The site on the addiction module toxin RelE from Lactobacillus posed a problem of mixed chemistry. Its largely helical surface set leucine, isoleucine and aromatic side chains among lysines and amides, so an antibody had to cover greasy patches while accommodating their polar neighbours.

Target sequence: MCKKKLKFEMYERLNGHNEFYEYLNSLTVKEQAKLLSLIKQVELNGISVAVQQHWIGVIDSDIFKLRARFSNKRMRGLYFHVDDGKYVITHGFSKTTKKMPLRENKHAHDIRNEYYERKNYE

Starting antibody Fv: VH: EVQLVESGGDLVKPGGSLKLSCAASGFTDYFPASSWVRQTPDKRLEWVATIHGNGGETYYPDSVKGRFTISRDNAKNTLYLQMSSLKSEDSAMYYCARNGFGIFDSFAYWGQGTLVTVSA VL: DIVMTQSPSSLTVTAGEKVTMSCTSSQSLYDSDFNKIYLTWYQQKPGQPPKVLIYWASNRESGVPDRFTGSGSGTDFTLTISSVQAEDLAVYYCQNVKDNTYTFGGGTKLELK

Here is the predicted structure of the unmutated complex.
Amino acid sequence: MCKKKLKFEMYERLNGHNEFYEYLNSLTVKEQAKLLSLIKQVELNGISVAVQQHWIGVIDSDIFKLRARFSNKRMRGLYFHVDDGKYVITHGFSKTTKKMPLRENKHAHDIRNEYYERKNYE
Amino acid sequence: EVQLVESGGDLVKPGGSLKLSCAASGFTDYFPASSWVRQTPDKRLEWVATIHGNGGETYYPDSVKGRFTISRDNAKNTLYLQMSSLKSEDSAMYYCARNGFGIFDSFAYWGQGTLVTVSA
Amino acid sequence: DIVMTQSPSSLTVTAGEKVTMSCTSSQSLYDSDFNKIYLTWYQQKPGQPPKVLIYWASNRESGVPDRFTGSGSGTDFTLTISSVQAEDLAVYYCQNVKDNTYTFGGGTKLELK
Repeated sequence: MCKKKLKFEMYERLNGHNEFYEYLNSLTVKEQAKLLSLIKQVELNGISVAVQQHWIGVIDSDIFKLRARFSNKRMRGLYFHVDDGKYVITHGFSKTTKKMPLRENKHAHDIRNEYYERKNYE
Repeated sequence: EVQLVESGGDLVKPGGSLKLSCAASGFTDYFPASSWVRQTPDKRLEWVATIHGNGGETYYPDSVKGRFTISRDNAKNTLYLQMSSLKSEDSAMYYCARNGFGIFDSFAYWGQGTLVTVSA
Repeated sequence: DIVMTQSPSSLTVTAGEKVTMSCTSSQSLYDSDFNKIYLTWYQQKPGQPPKVLIYWASNRESGVPDRFTGSGSGTDFTLTISSVQAEDLAVYYCQNVKDNTYTFGGGTKLELK
């Protein structure tokens, strides 16, 4: 029947940079299409389906990942949940090993902290 | 509040040239591509050019390849179509169009169009 | 090149009727790399640009009423309006993309008696 609307937003840093858009601009046309289409599929089908389909995964209690692949490019977008139906993508990167880079996990947390510090002053 | 506004349509003679512009405003989402689509007087829709946002890969149908060039200026948020060697069959309303977020196979945003008439 | 054929070219109906129109492609519109069917339906009202109704063959665009349904697979697709309203009077186009090439059907004009 009616599905709850999910929305992924891409965080713009205080310095004006949108790191996820910069990542998208570094990808080929088909790679971009795969990652953006994956995000749209998560929005349309909801979290339960996205977990079952392995489109998303858990990093820790606060940080989650979007998982897309085209050819040999393993693409990731890290994100956190804000409130009812709203999710914020911190940044994107391409995996070069099977292990999640600790640097990227820390960076996502730094951005999440900036997001909430910014909201508290608003 | 998102808008695409075309300009530069005119009456031109066969063999002539014309440059169309499309100013975009109010877009906050990433989009993978920008395109030109034309509607001929008989109401047929025809795609004429696409430029992708990642580095300017461009695509054209055979009917305009070599005669039309799509380009963009990201600083001005403006899309262009340079047309040359114009023929009477190029007469149409020219629409600027963009894909929606995550949907590169359809045109979610359209301008109101600019009219090009190629007549002797 | 893909040929998109729409039928009928026009329909005249009474408000509240169910209508069905078809779009046939010369090749399958399934893209195995993306596991998607690249078939889009547009509505164009007089004096307006086209507007997306249905994408990926069967997904309604945000704000599109439930009375619009897209269906089909392979090469044969339909757009159904379960109960036509006065505001549905328009020309309906199907469109695909393959190999970075976009192709539109010839359109189906919907008119009210």

All structures and binding effects here were computed, and would need confirming by experiment. Numbering is sequential along each chain, not by an antibody scheme. Antibody residues are marked heavy or light; all others belong to the target.

## Round 1: heavy CDR-H1 and CDR-H2

Heavy p.Tyr30Trp, p.Pro32Thr, p.Gly53His and p.Asn54Ala were combined. Heavy Tyr30 had lain against Tyr21, Leu24 and Leu36 and hydrogen-bonded to Asn25 and Gln32, while heavy Asn54 bonded to the Leu27 backbone. Heavy Pro32 grazed Gln32 and Leu36; heavy Gly53 had no steady partner.

Predicted binding was greatly reduced, and the complex could not be modelled reliably. Crowding by tryptophan or loss of the asparagine's bond may have contributed, but neither was isolated.

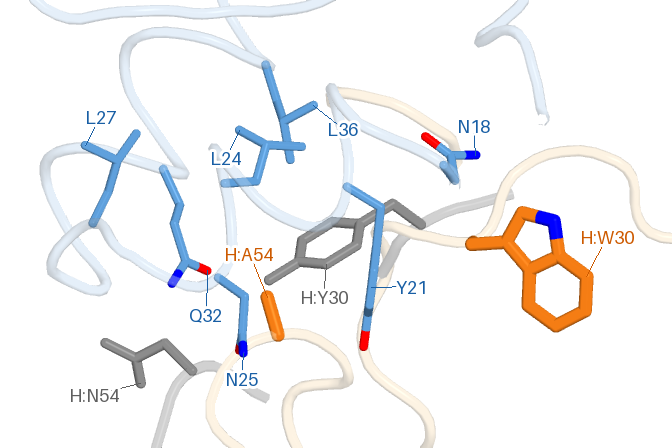
Heavy p.Tyr30Trp and p.Asn54Ala with target Tyr21, Asn25, Leu27 and Leu36; old side chains are gray, new ones orange and target residues blue. Throughout, dashed lines are the polar contacts of just the one model drawn; the discussion ignores those that don't recur across predictions.

## Round 2: heavy 29

Heavy p.Asp29Gln removed the charge from a CDR-H1 residue that formed a salt bridge with Lys7.

The substitution was predicted to be neutral and was not kept. Glutamine bonded to the Gly16 backbone and rested on Tyr21, while light Asp33 gained a salt bridge with Lys30. These contacts may have compensated, or the original bridge was worth little.

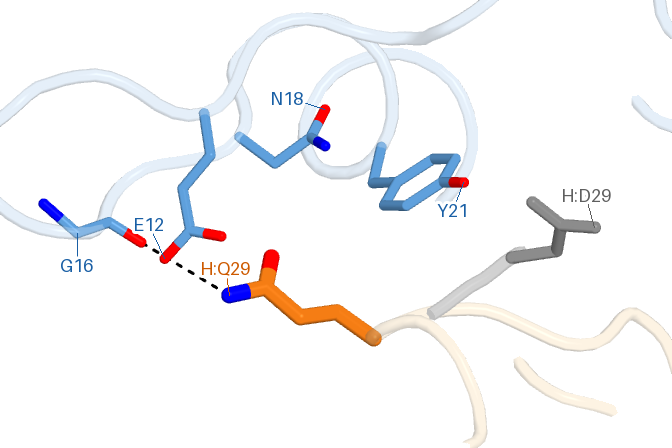
Heavy p.Asp29Gln with target Gly16, Asn18 and Tyr21, the old binder overlaid on the new pose.

## Round 3: light 33

Light p.Asp33Pro altered a CDR-L1 residue that touched Phe70 and hydrogen-bonded through its backbone to Lys34.

Predicted affinity fell sharply, with no dependable binding geometry. Proline lacks a backbone NH and restricts loop shape, either of which could have disrupted this contact.

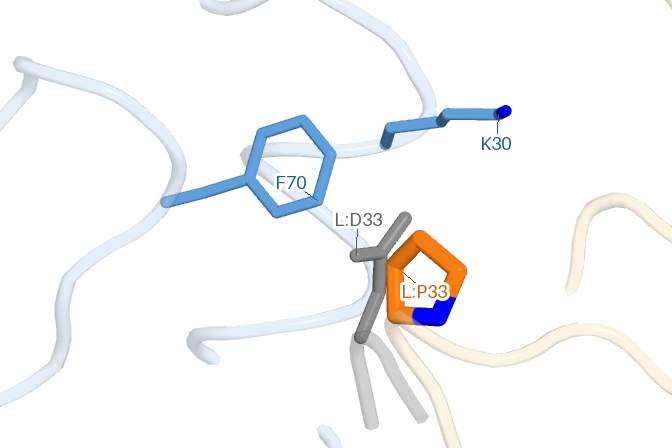
Light p.Asp33Pro with target Lys30 and Phe70.

## Round 4: heavy 28, 54 and 101, light 33

Heavy p.Thr28Glu, p.Asn54Thr and p.Phe101Glu accompanied light p.Asp33Glu. Heavy Thr28, heavy Asn54 and light Asp33 had hydrogen-bonded to Tyr21, Leu27 and Lys34, respectively. Heavy Phe101, in CDR-H3, covered Met10, Leu36 and Ile39.

The variant came out far behind in the prediction and had no trustworthy placement. Putting a carboxylate on that hydrophobic patch was a plausible cost, though the other substitutions could also have mattered.

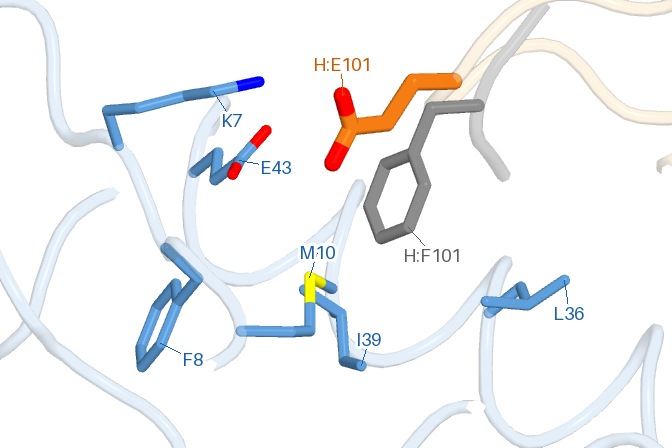
Heavy p.Phe101Glu with target Met10, Leu36 and Ile39, the variant overlaid on the earlier design's pose.

## Round 5: heavy 53

Heavy p.Gly53Asn added a side chain at a CDR-H2 position without steady target contact.

Predicted binding was improved, and this became the parent sequence. The asparagine only brushed Asn25, and light Trp56 lost contact with Lys40, so the contacts did not explain the gain.

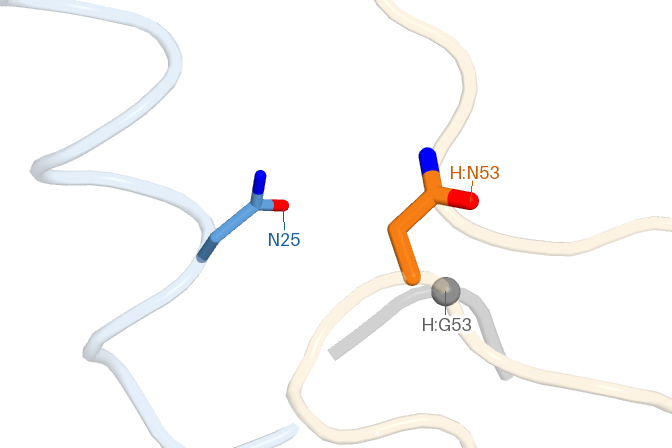
Heavy p.Gly53Asn with target Asn25.

## Round 6: heavy 102

Heavy p.Gly102Tyr enlarged a CDR-H3 residue whose backbone bonded to Ser37.

Predicted binding was essentially unchanged, so the parent sequence stayed. Tyrosine reached Met10, Ile39 and Lys40 and hydrogen-bonded to Glu43. However, the Ser37 bond disappeared, heavy Phe101 left Ile39, and heavy Asp29 lost its salt bridge. The ring apparently traded old contacts for new.

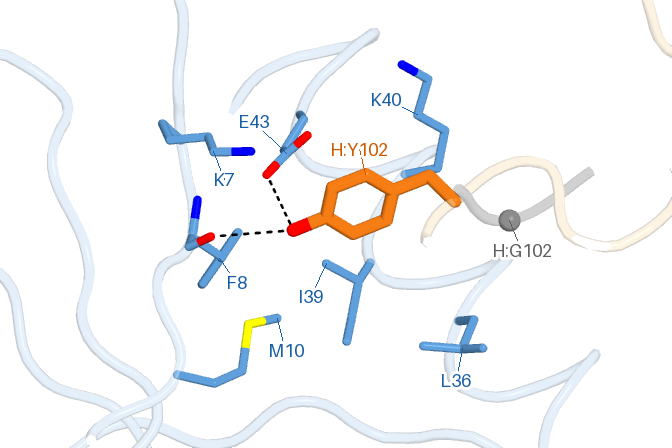
Heavy p.Gly102Tyr with target Met10, Ile39, Lys40 and Glu43.

## Round 7: heavy 29, 55 and 102, light 34

Heavy p.Asp29Met, p.Gly55Arg and p.Gly102Ser were paired with light p.Phe34Trp. The old heavy residues had, in order, bridged to Lys7, grazed Asn25 and bonded to Ser37. Light Phe34 sat among Lys30, Ala33, Lys34 and Phe70.

The set was predicted to be strongly deleterious, leaving the binding mode uncertain. Tryptophan may have been too bulky, or arginine unwelcome on a lysine-rich surface.

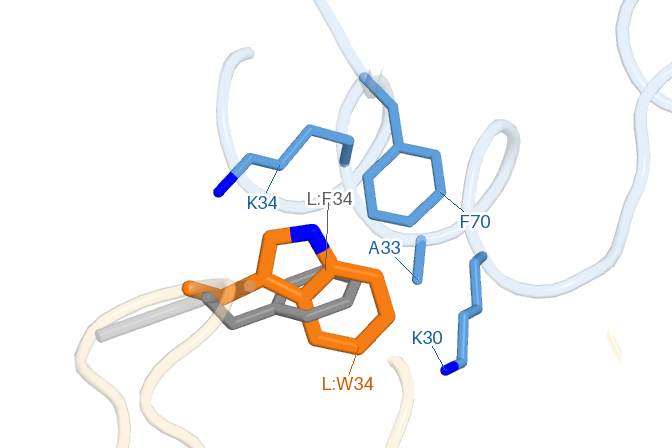
Light p.Phe34Trp with target Lys30, Ala33, Lys34 and Phe70.

## Round 8: heavy 29 and 30, light 59 and 97

Heavy p.Asp29Phe and p.Tyr30Phe joined light p.Asn59Tyr and p.Val97Tyr. Heavy Asp29 had paired with Lys7, and heavy Tyr30 had bonded to Tyr21, Asn25 and Gln32. Neither light residue made steady contact.

This variant was predicted to bind more tightly, and all its substitutions entered the parent sequence. Heavy Phe30 nestled among Tyr21, Leu24, Asn25, Gln32 and Leu36 without the hydrogen bonds, and light Tyr59 reached Leu44. Heavy Phe29 and light Tyr97 found no lasting partner, while heavy Asn54 and Phe104 slipped off Asn25 and Leu36, respectively. Hydrophobic coverage may have outweighed the lost polar bonds, but no single substitution could be credited.

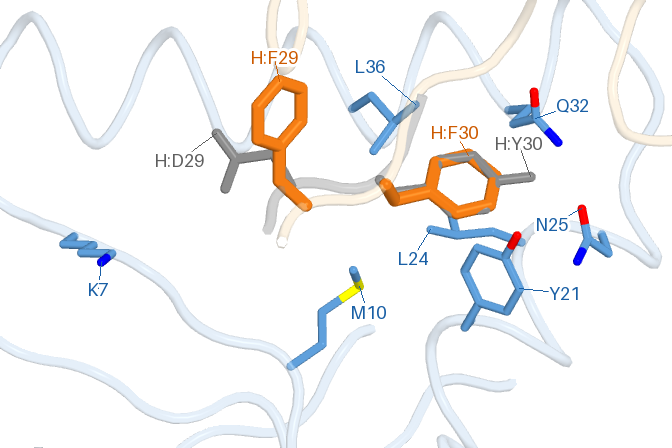
Heavy p.Tyr30Phe and p.Asp29Phe with target Lys7, Tyr21, Leu24, Asn25, Gln32 and Leu36.

## Round 9: heavy 101

Heavy p.Phe101Tyr added a hydroxyl to the ring covering Leu36 and Ile39.

Predicted affinity fell. The tyrosine touched Ile39 and Glu43 but left Leu36, and light Phe34 lost Phe70. The hydroxyl probably drew the ring toward more polar surroundings.

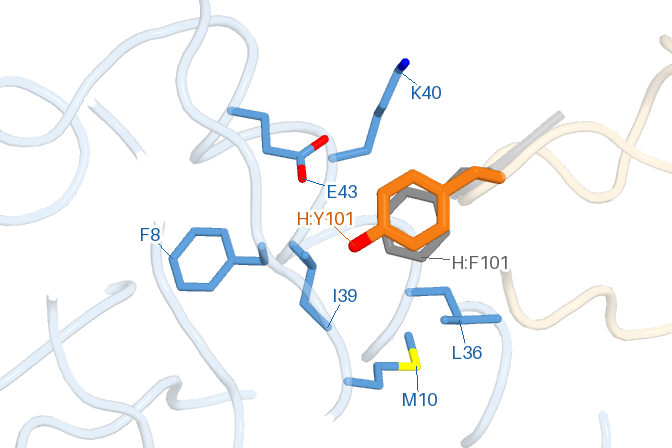
Heavy p.Phe101Tyr with target Leu36, Ile39 and Glu43.

## Round 10: heavy CDR-H3 and light CDR-L1

Heavy p.Phe101Tyr returned with heavy p.Gly102Phe and light p.Asp31Pro and p.Phe34Tyr. Both phenylalanines held their earlier patches, around Leu36 and Ala33 respectively. Heavy Gly102 skimmed Leu36, Ser37 and Lys40, and light Asp31 skimmed Lys30.

Predicted binding was severely reduced, and no credible complex emerged. Heavy Tyr101 had been unfavourable alone; disturbing CDR-L1 may have compounded that.

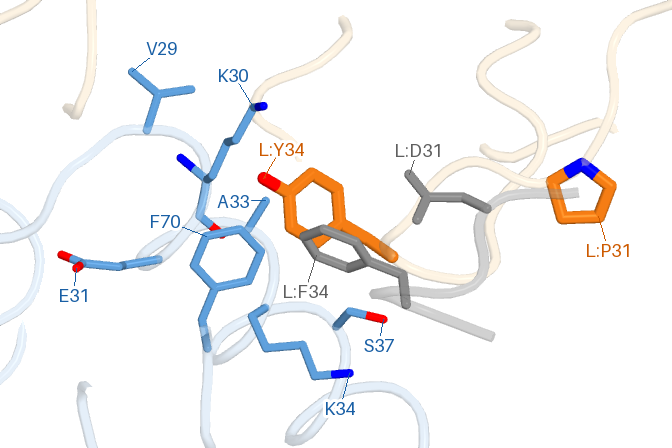
Light p.Phe34Tyr and p.Asp31Pro with target Lys30, Ala33, Lys34 and Phe70.

## Round 11: light 100

Light p.Asn100Leu replaced a CDR-L3 amide that lay just within reach of Val29.

The variant was predicted to bind far more weakly, with its position unresolved. So marginal a contact could not explain this; the asparagine may have supported the loop's shape.

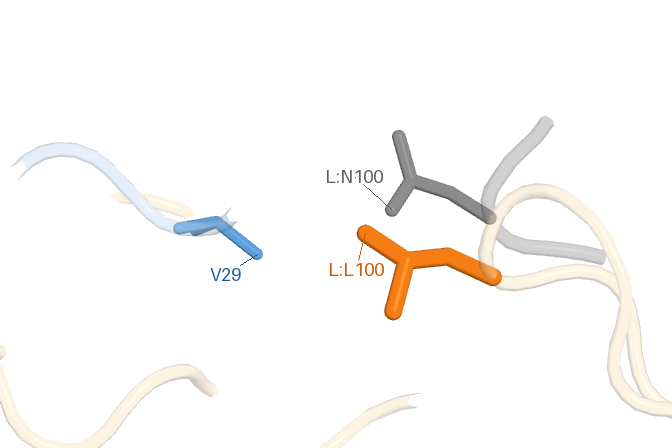
Light p.Asn100Leu with target Val29.

## Round 12: heavy 104

Heavy p.Phe104Gln exchanged a CDR-H3 ring resting on Ala33 for a polar side chain.

It came out ahead in the prediction and became the parent sequence. Glutamine scarcely met Ala33, heavy Asn54 regained Asn25, and light Phe34 lost Phe70. The contacts gave no clear reason, although an incompletely buried ring may have been better replaced by something soluble.

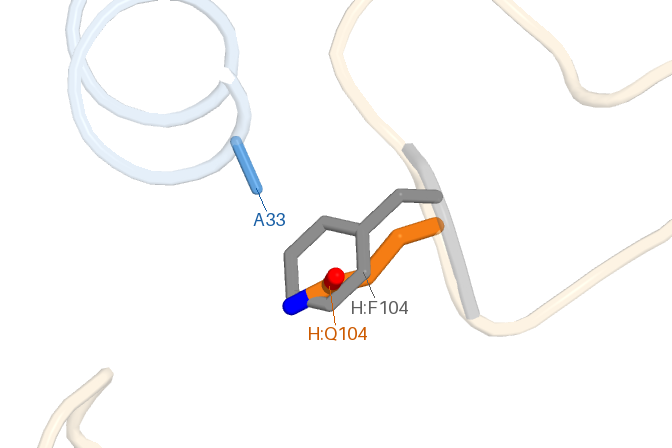
Heavy p.Phe104Gln with target Ala33.

## Round 13: heavy 57, 102 and 104, light 36

Heavy p.Glu57Ser, p.Gly102Tyr and p.Gln104Pro came with light p.Lys36Ile. The old heavy residues lay loosely near Val29, Leu36 and Ala33, respectively, while light Lys36 leaned on Gln41.

The combination was predicted to be neutral and was set aside. Heavy Tyr102 covered Met10, Leu36, Ile39 and Lys40; the other new residues made only glancing contact. Heavy Phe31 gained Tyr21 and Leu24, and light Phe34 recovered Phe70, but heavy Phe30 lost Leu24, Asn25 and Gln32. Gains and losses seemingly cancelled again.

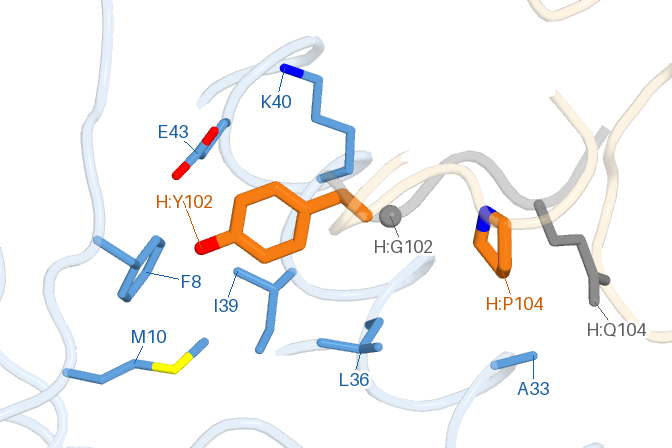
Heavy p.Gly102Tyr and p.Gln104Pro with target Met10, Ala33, Leu36, Ile39 and Lys40.

## Round 14: heavy 29, 54, 101 and 102

Heavy p.Phe29Tyr, p.Asn54Arg, p.Phe101Ser and p.Gly102Ala were combined. Heavy Phe29 had no steady partner, heavy Asn54 engaged Asn25 and the Leu27 backbone, heavy Phe101 covered Leu36 and Ile39, and heavy Gly102 skimmed the same helix.

Predicted affinity fell steeply. Heavy Arg54 bonded to the Ser26 and Leu27 backbones, heavy Ala102 met Lys40, and heavy Tyr29 grazed Tyr21. Yet heavy Ser101 hardly reached Leu36, heavy Ile103 left Lys40, and light Lys36 and Trp56 left Gln41. Losing the ring at heavy 101 was a likely contributor, though not isolated.

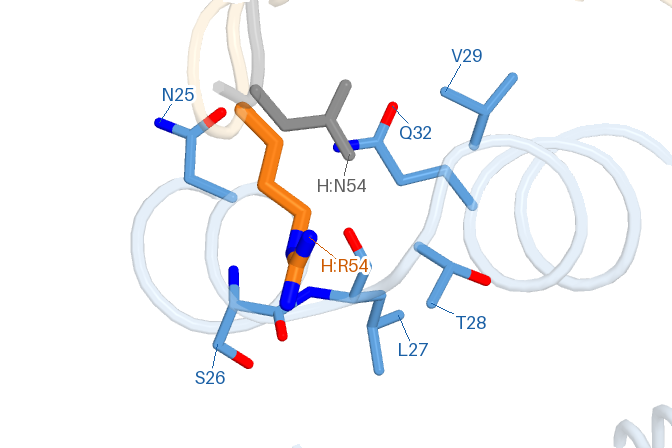
Heavy p.Asn54Arg with target Asn25, Ser26, Leu27 and Thr28.

## What the predictions favor

The best design came from round 12 and was predicted to bind far more tightly than the start, with moderate confidence in its interface. It carried heavy p.Asp29Phe, p.Tyr30Phe, p.Gly53Asn and p.Phe104Gln, plus light p.Asn59Tyr and p.Val97Tyr.

Final sequence: VH: EVQLVESGGDLVKPGGSLKLSCAASGFTFFFPASSWVRQTPDKRLEWVATIHNNGGETYYPDSVKGRFTISRDNAKNTLYLQMSSLKSEDSAMYYCARNGFGIQDSFAYWGQGTLVTVSA VL: DIVMTQSPSSLTVTAGEKVTMSCTSSQSLYDSDFNKIYLTWYQQKPGQPPKVLIYWASYRESGVPDRFTGSGSGTDFTLTISSVQAEDLAVYYCQNYKDNTYTFGGGTKLELK

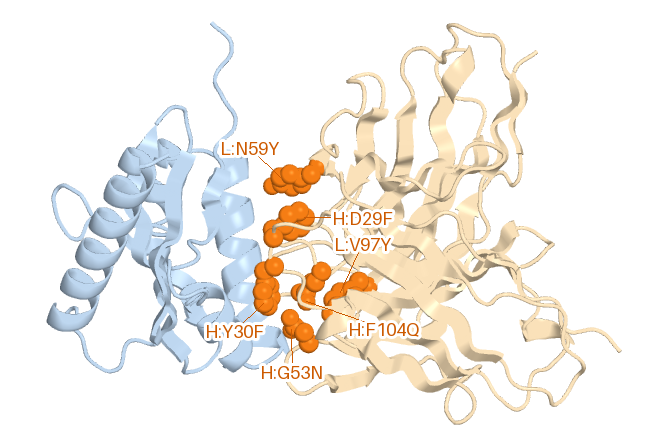
The final complex, with the target pale blue, the binder pale orange and side chains that differ from the start as orange spheres.

The predictions favored aromatic cover at separate patches: heavy Phe30 between Tyr21 and Leu36, heavy Phe101 over Leu36 and Ile39, light Phe34 beside Lys30, Ala33 and Lys34, and light Trp56 and Tyr59 at Leu44. Heavy His52 and Ile103 added contacts with Val29 and Lys40, while heavy Asn54 and light Asp33 supplied hydrogen bonds to Leu27 and Lys34. Polar amides were favored at heavy 53 and 104 despite little direct contact, and the Lys7 salt bridge appeared dispensable.

The clearest things to avoid were proline at light 33, leucine at light 100 and a hydroxyl on heavy Phe101. Every variant replacing heavy Asn54 or light Phe34 also fared badly in the prediction, though always alongside other substitutions. Tyrosine at heavy 102 brought more contact but no predicted gain.